# A nanobody against a bacterial 8-oxo-dGTP diphosphatase

The starting design is a 122-residue nanobody that sits against an 8-oxo-dGTP diphosphatase from Bacteroidota, using all three of its CDR loops. Every structure and outcome described here is a computed prediction, and nothing has been measured in an assay.

Target sequence: MIKVVCAINQFEKKILIAQRSESMKLPLKWEFPGGKIEEGENKKEALEREIYEELRMNIEVHEALTSVEHHYPDFSITLYPFICDVKSKDFVKTEHKEIKWEKKENLTNYDWAAADIPIVEEIMSL

Starting nanobody: EVQLVESGGGLVQPGGSLTLSCAASGFTVSDYFMAWYRQAPGKKRELVAGIYSRGSTEYMDSVKGRFTISRDNAKNSVYLQMNSLRAEDTAVYYCARNLDRRGFGDEPNYSWGQGTLVTVSS

Predicted starting complex, target first:
């Protein structure tokens, strides 16, 4: 079971979403940025580190959304989503194919990774 | 462009030592899980040692206490110090970057170097 944190980064009523590259597992699927919790980290530390490494963004981590346990054919994950605020919309794209700020009402227009779908649904209900 | 270039392989006697180097370009090594894998003839590629972005390390059981993975962020390089070498350590050694921050899956999620041959023989 892989433990992954992800950020629902909010700025001016938009949410930051990212597309996985062609070379990644689940190629070209959309996801919320984040990554694997490393040994000795708590979830907040992991998320702050991952977002800075991926996007060069400093985030303020707030409340957790419902965690998602998902079983892909070859591996399983528990995805821990957090609402986050940022002071600036600026990011550096380092490894994703595409990164964009998207309106909440448009999130269903994207081809999400399966584990991220329940998170999208929860966000839409807020 | 992402590149990984391994060096430092060679012929060594049992009990000897080698240091492998992996020079990386096109990305920052400290932002990724970086690893050394090896592949002996007729065998599957196997994880030897890895180093996480926070600097913690992991090793396969048969190399613990003999091998040390390290990195030099200023040179954007990863190293494998191999001591007390045994014939069973004979393999091509590959430097790898894990492409998937979510840690999904298997070897298709890595970018790989060309490899460097280590031969342990009397």
């Amino acid at each position: 079971m892989i433990k992954v944190v992800c950020a629902i980064n909010q700025f001016e009523k938009k949410i930051l979403i990212a597309q996985r590259s062609e070379s990644m597992k689940l190629p070209l699927k959309w996801e919320f940025p984040g990554g694997k919790i490393e040994e000795g980290e708590n979830k907040k530390e992991a998320l702050e580190r991952e977002i800075y490494e991926e996007l060069r963004m400093n985030i303020e981590v707030h409340e957790a959304l419902t965690s998602v346990e998902h079983h892909y054919p070859d591996f399983s994950i528990t995805l821990y989503p957090f609402i986050c605020d940022v002071k600036s919309k600026d990011f550096v794209k380092t490894e994703h194919k595409e990164i964009k700020w998207e309106k909440k009402e448009n999130l269903t227009n994207y081809d999400w990774a399966a584990a991220d779908i329940p998170i999208v649904e929860e966000i839409m209900s807020l | 462009e992402v590149q990984l270039v391994e060096s430092g392989g060679g012929l060594v006697q049992p009990g000897g030592s080698l240091t492998l180097s992996c020079a990386a370009s096109g990305f920052t090594v400290s932002d990724y899980f970086m690893a050394w894998y090896r592949q002996a003839p007729g065998k599957k590629r196997e994880l030897v040692a890895g180093i996480y972005s926070r600097g913690s390390t992991e090793y396969m059981d048969s190399v613990k206490g003999r091998f040390t993975i390290s990195r030099d962020n200023a040179k954007n390089s990863v190293y494998l110090q191999m001591n007390s070498l045994r014939a069973e350590d004979t393999a091509v050694y590959y430097c790898a970057r894990n492409l998937d921050r979510r840690g999904f899956g298997d070897e298709p999620n890595y970018s790989w170097g060309q490899g460097t041959l280590v031969t342990v023989s009397s």

Residues are numbered sequentially along each chain, without an antibody numbering scheme. In CDR1, the binder's Asp31 and Tyr32 meet the target's Arg56 and Glu95, respectively. CDR2 lies along the target loop that holds Glu38 and Glu41. CDR3 spans a cluster of acidic target residues and a hydrophobic patch around the target's Phe75 and Ile77. Each round changes the current lead, meaning the best design so far, and is judged against it.

## Round 1: S53I + R54N

Q: In CDR2, Ser53 hydrogen-bonds to the target's Glu38, Arg49 and Glu53. Its neighbour Arg54 rests against the target's Glu38 and Arg49 and forms a salt bridge with Glu41. What happens with isoleucine and asparagine in their places?

A: The calculation disfavors the pair, and the starting design remains the current lead. The variant cannot be placed reliably on the target. Losing the serine hydroxyl or the arginine charge could each hurt on this polar surface, but the round does not separate them.

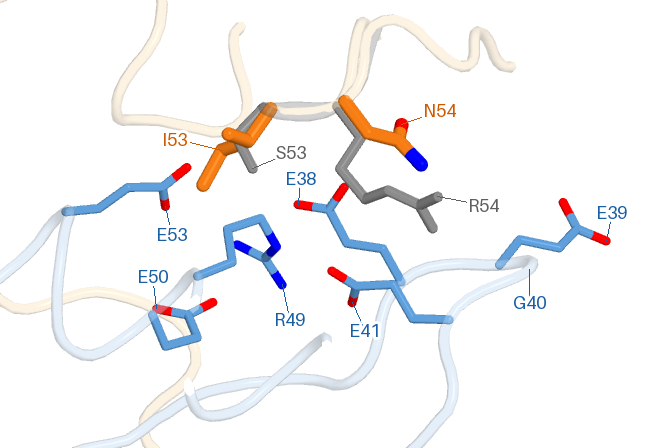
S53I + R54N overlaid on the earlier pose, with old side chains in gray, new ones in orange and target residues, including Glu38, Glu41, Arg49 and Glu53, in blue. Only one of the repeated predictions is pictured each time, with dashes for its possible hydrogen bonds; a bond that most other predictions lack is treated as absent in the text.

## Round 2: R54Q

Q: Suppose only the binder's Arg54, the partner of target Glu41, is changed. How does glutamine, long and polar but neutral, compare?

A: This variant is expected to be a weaker binder and is set aside. Its position on the target is uncertain. Glutamine can hydrogen-bond but cannot form a salt bridge, which suggests that charge matters beside this acidic loop.

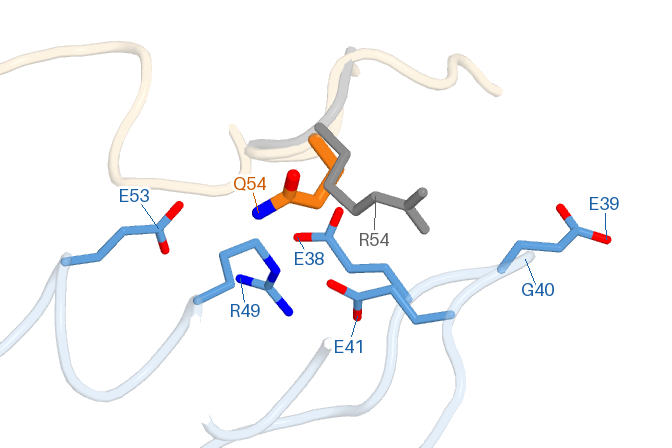
R54Q overlaid on the earlier pose, beside target Glu38, Glu39, Glu41 and Arg49.

## Round 3: F104Y + P108A

Q: In CDR3, Phe104 lies against the target's Ile2, Lys25, Phe75 and Ile77, while Pro108 only grazes the target's Ser23. What comes of adding a hydroxyl to the aromatic ring and replacing the proline with alanine?

A: The pair is favored by the calculation and is carried forward. Tyr104 stays on target Phe75 and Ile77, and now meets Arg20 and Leu26, while Ala108 makes no lasting contact. Elsewhere, the binder's Tyr32 and Arg101 settle against target Glu95 and Glu53, respectively. Tyrosine may suit a hydrophobic patch with a polar rim, and alanine may relax the loop, but neither change can be credited alone.

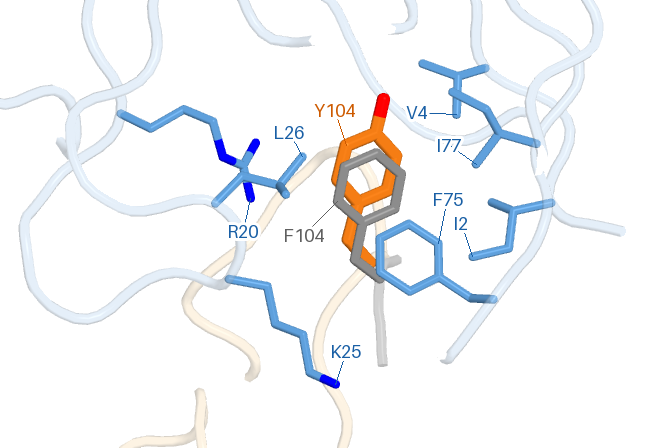
F104Y among target Ile2, Arg20, Lys25, Leu26, Phe75 and Ile77.

## Round 4: Y52N

Q: The ring of Tyr52 in CDR2 leans on the target's Glu38. How does the smaller asparagine fare there?

A: Weaker binding is predicted, so tyrosine stays. Asn52 still touches target Glu38 and even hydrogen-bonds to it, but the binder's Ser53 and Arg54 lose their backbone hydrogen bonds to that residue. The new bond seems to come at the expense of the rest of the loop's fit.

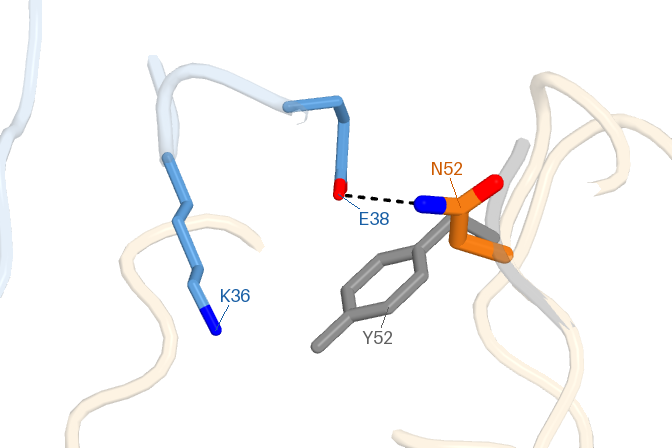
Y52N next to target Lys36 and Glu38.

## Round 5: R101Y + R102K

Q: In CDR3, Arg101 forms salt bridges with the target's Glu50 and Glu53 and pairs backbone to backbone with Lys36. The binder's Arg102 bridges to target Glu31 and Asp116, hydrogen-bonds to the backbone of Phe32 and lies against Val4 and Leu79. What if they become tyrosine and lysine?

A: The calculation strongly disfavors this combination, and the current lead is unchanged. No dependable pose emerges. Tyrosine removes a charge from acidic surroundings, and lysine lacks arginine's broad, hydrogen-bonding guanidinium group. Either or both could be responsible.

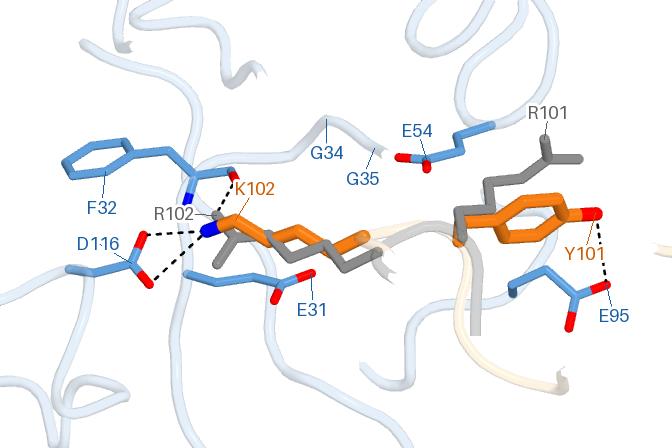
R101Y + R102K with target Glu31, Phe32, Glu54, Glu95 and Asp116.

## Round 6: R54P + R102K

Q: Here proline replaces the binder's Arg54, which pairs with target Glu41 and makes a backbone hydrogen bond to Glu38. Lysine again replaces the binder's Arg102, the partner of target Glu31 and Asp116. How does the design respond?

A: It is expected to be a far weaker binder and is dropped. Its placement is too uncertain to read contacts from. Proline has neither a positive charge nor a backbone NH to donate, so it plausibly disrupts CDR2, although the share owed to R102K is unknown.

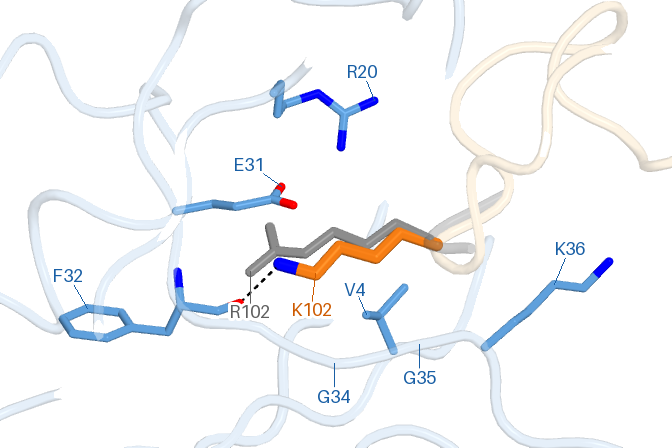
R102K near target Val4, Arg20, Glu31 and Phe32.

## Round 7: G105Q

Q: Gly105 in CDR3 makes only glancing contact with the target's Lys25. What does a glutamine side chain do here?

A: The change is favored by the calculation and joins the current lead. The contacts do not explain why: Gln105 has no steady partner on the target, and the binder's Asn109 loses contact with target Met24. Replacing a flexible glycine might steady the loop, but that is conjecture.

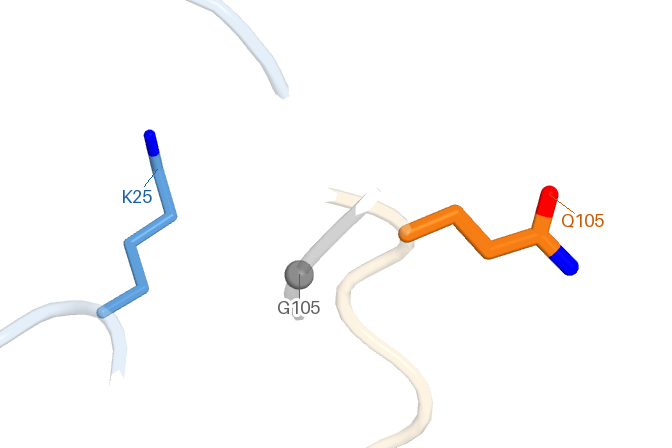
G105Q beside target Lys25.

## Round 8: R102I

Q: The binder's Arg102 touches the target's hydrophobic Val4 and Leu79 as well as its acidic Glu31 and Asp116. What follows from putting a purely hydrophobic isoleucine there?

A: Predicted binding is much weaker, and arginine is retained. The variant has no trustworthy pose. A short, branched side chain cannot reproduce the salt bridges or the hydrogen bond to target Phe32, so this site probably depends on arginine's reach and polar tip.

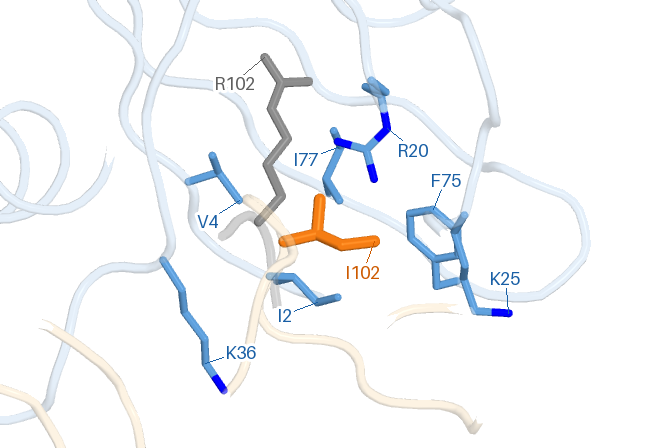
R102I with target Ile2, Val4, Arg20, Phe75 and Ile77.

## Round 9: Y52K

Q: The binder's Tyr52 rests on the negatively charged Glu38 of the target. What about a positively charged lysine instead?

A: Lysine is heavily disfavored by the calculation and is not kept. With no reliable pose, there is no evidence that a salt bridge forms. Together with Y52N, this suggests that the flat ring helps seat CDR2. The target's nearby Lys36 might also repel a new positive charge.

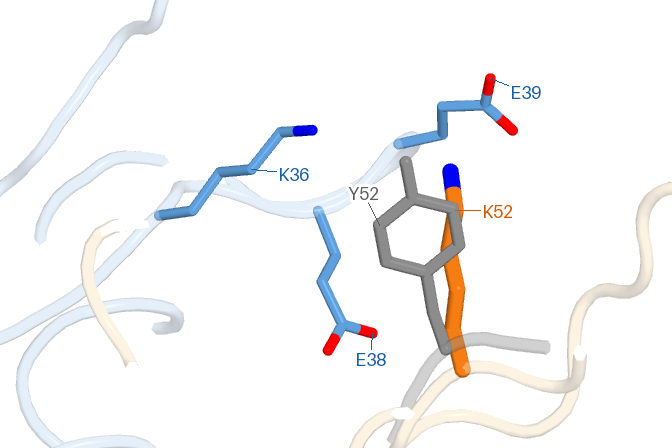
Y52K with target Lys36, Glu38 and Glu39.

## Round 10: D100A

Q: Asp100 in CDR3 forms a salt bridge with the target's Arg20. What is the effect of trimming it to alanine?

A: A far weaker binder is expected, so Asp100 stays. The modelled complex is uncertain, but alanine cannot make that bridge. Because target Arg20 also lies near the binder's Arg102, the aspartate may additionally offset repulsion between those positive charges.

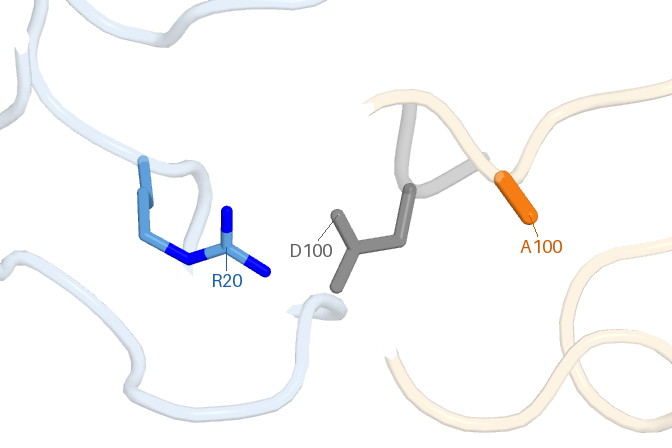
D100A and target Arg20.

## Round 11: R101K

Q: In the current lead, Arg101 forms salt bridges with the target's Glu50, Glu53 and Glu95, touches Glu54 and bonds to the backbone of Lys36. How does lysine compare?

A: The calculation favors it, making this variant the current lead. Lys101 keeps the backbone bond and the bridges to target Glu50 and Glu53, though it sits near the like-charged Arg49. Target Glu95 now pairs with the binder's Arg97. The binder's Leu99 and Gln105 gain contacts with target Met24 and Ser23, while its Tyr104 and Asn109 lose contacts with target Lys25. A slimmer cation may satisfy the acidic cluster while letting CDR3 rearrange.

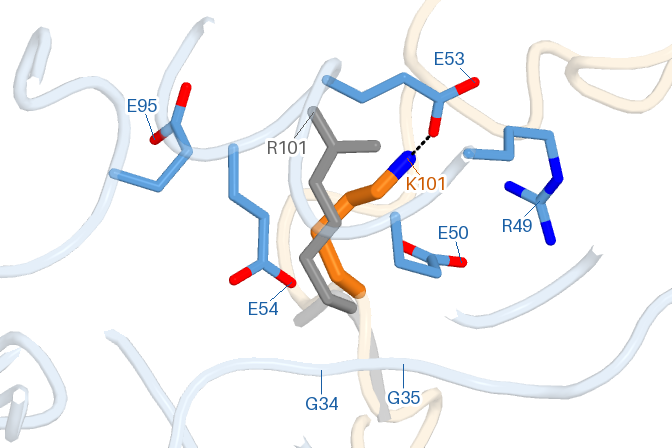
R101K among target Arg49, Glu50, Glu53, Glu54 and Glu95.

## Round 12: N109S

Q: Asn109 in CDR3 now only brushes the target's Lys25. What happens when it is shortened to serine?

A: This design is expected to be a stronger binder, and the change is kept. Ser109 makes a backbone-to-backbone hydrogen bond with target Ser23 and lies against Met24, which the binder's Leu99 no longer touches. The binder's Tyr104 regains target Ile2 and Lys25, and its Tyr52 hydrogen-bonds to target Lys36. The smaller side chain probably lets the backbones approach more closely.

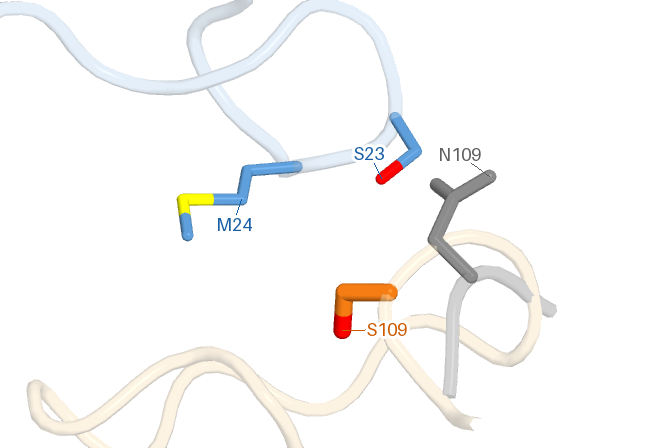
N109S beside target Ser23 and Met24, with the previous binder overlaid on the new pose.

## Round 13: R54H

Q: The binder's Arg54 still stretches past target Glu38 and Arg49 to pair with Glu41. How does histidine do in that position?

A: It is strongly disfavored by the calculation, and the current lead stands. No convincing pose is found. Histidine is shorter and mostly uncharged at neutral pH, and its rigid ring may fit here less easily than a flexible glutamine.

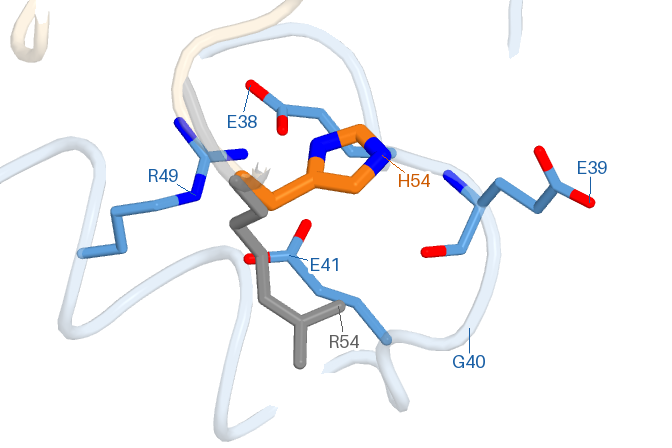
R54H overlaid on the earlier pose, near target Glu38, Glu41 and Arg49.

## Round 14: Y104M

Q: The binder's Tyr104 lies against the target's Ile2, Arg20, Lys25, Phe75 and Ile77. What if the ring gives way to a flexible, hydrophobic methionine?

A: Binding is predicted to weaken, so tyrosine remains. Met104 keeps only target Phe75, and the binder's Tyr52 loses its contacts with target Lys36 and Glu38. Hydrophobicity alone appears insufficient, as a broad ring covers more of this patch than a narrow chain does.

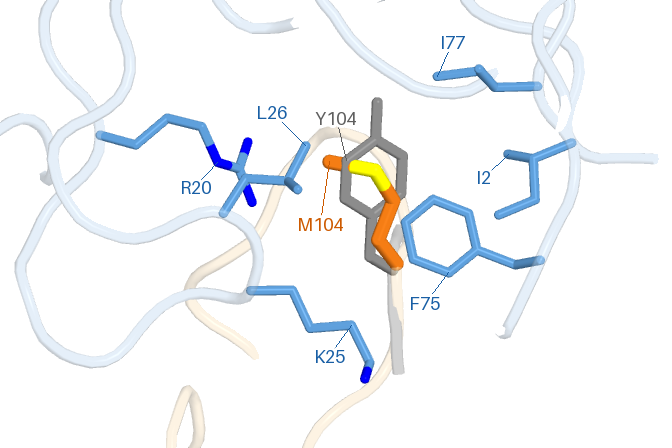
Y104M among target Ile2, Arg20, Lys25, Phe75 and Ile77.

## Round 15: R54N

Q: Asparagine replaces the binder's Arg54 again, now with Ser53 intact. What is the result at this contact with target Glu38, Glu41 and Arg49?

A: The calculation disfavors the change, and it is not adopted. Asn54 keeps the backbone hydrogen bond to target Glu38 and bonds to the backbone of Glu39, but loses Glu41 and Arg49. Elsewhere, the binder's Ser53, Leu99 and Gln105 gain contacts while Tyr52 and Tyr104 lose some. As with the other replacements here, the missing charge and reach are the likely cost.

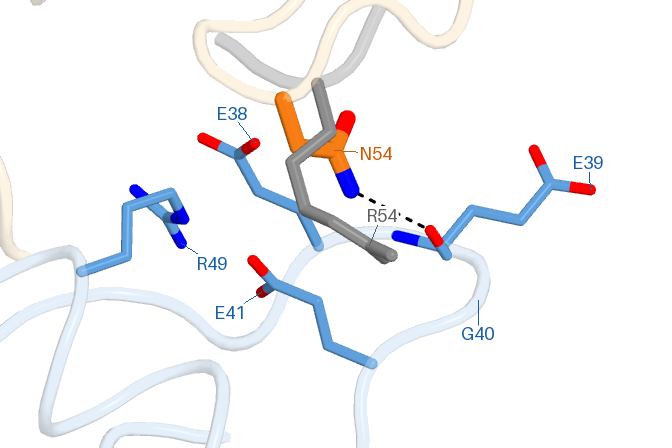
R54N beside target Glu38, Glu39, Glu41 and Arg49.

## The resulting design

The best design overall carries R101K + F104Y + G105Q + P108A + N109S, all in CDR3. It is expected to be a much stronger binder than the starting design, and its interface is predicted with confidence.

Final nanobody: EVQLVESGGGLVQPGGSLTLSCAASGFTVSDYFMAWYRQAPGKKRELVAGIYSRGSTEYMDSVKGRFTISRDNAKNSVYLQMNSLRAEDTAVYYCARNLDKRGYQDEASYSWGQGTLVTVSS

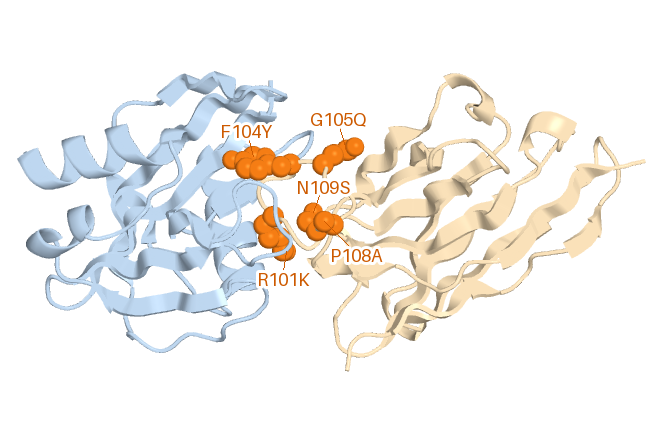
The whole final complex, with the target in pale blue, the binder in pale orange and the side chains that differ from the start as orange spheres.

## What this target wants from a binder

The predictions favor well-placed charges on a largely acidic surface. The binder's Arg54 reaches target Glu41, its Lys101 sits among target Glu50, Glu53 and Glu54, and its Arg102 pairs with target Glu31 and Asp116. The binder's Asp100 supplies the opposite charge for target Arg20. Lysine is preferred to arginine at 101, but that need not extend to 102, where it appears only in strongly disfavored pairs.

They also favor aromatic rings at binder positions 52 and 104, the first against target Glu38 and the second over target Phe75 and Ile77. A small serine at 109 suits the approach to the target's backbone at Ser23. Glutamine is favored at 105 without a clear contact to explain it, and alanine at 108 is never tested alone.

The changes to avoid, by these predictions, are neutralizing binder positions 54, 100 or 102 and giving up the rings at 52 or 104. A new hydrogen bond or an apparently complementary charge may not repay what the old side chain provides.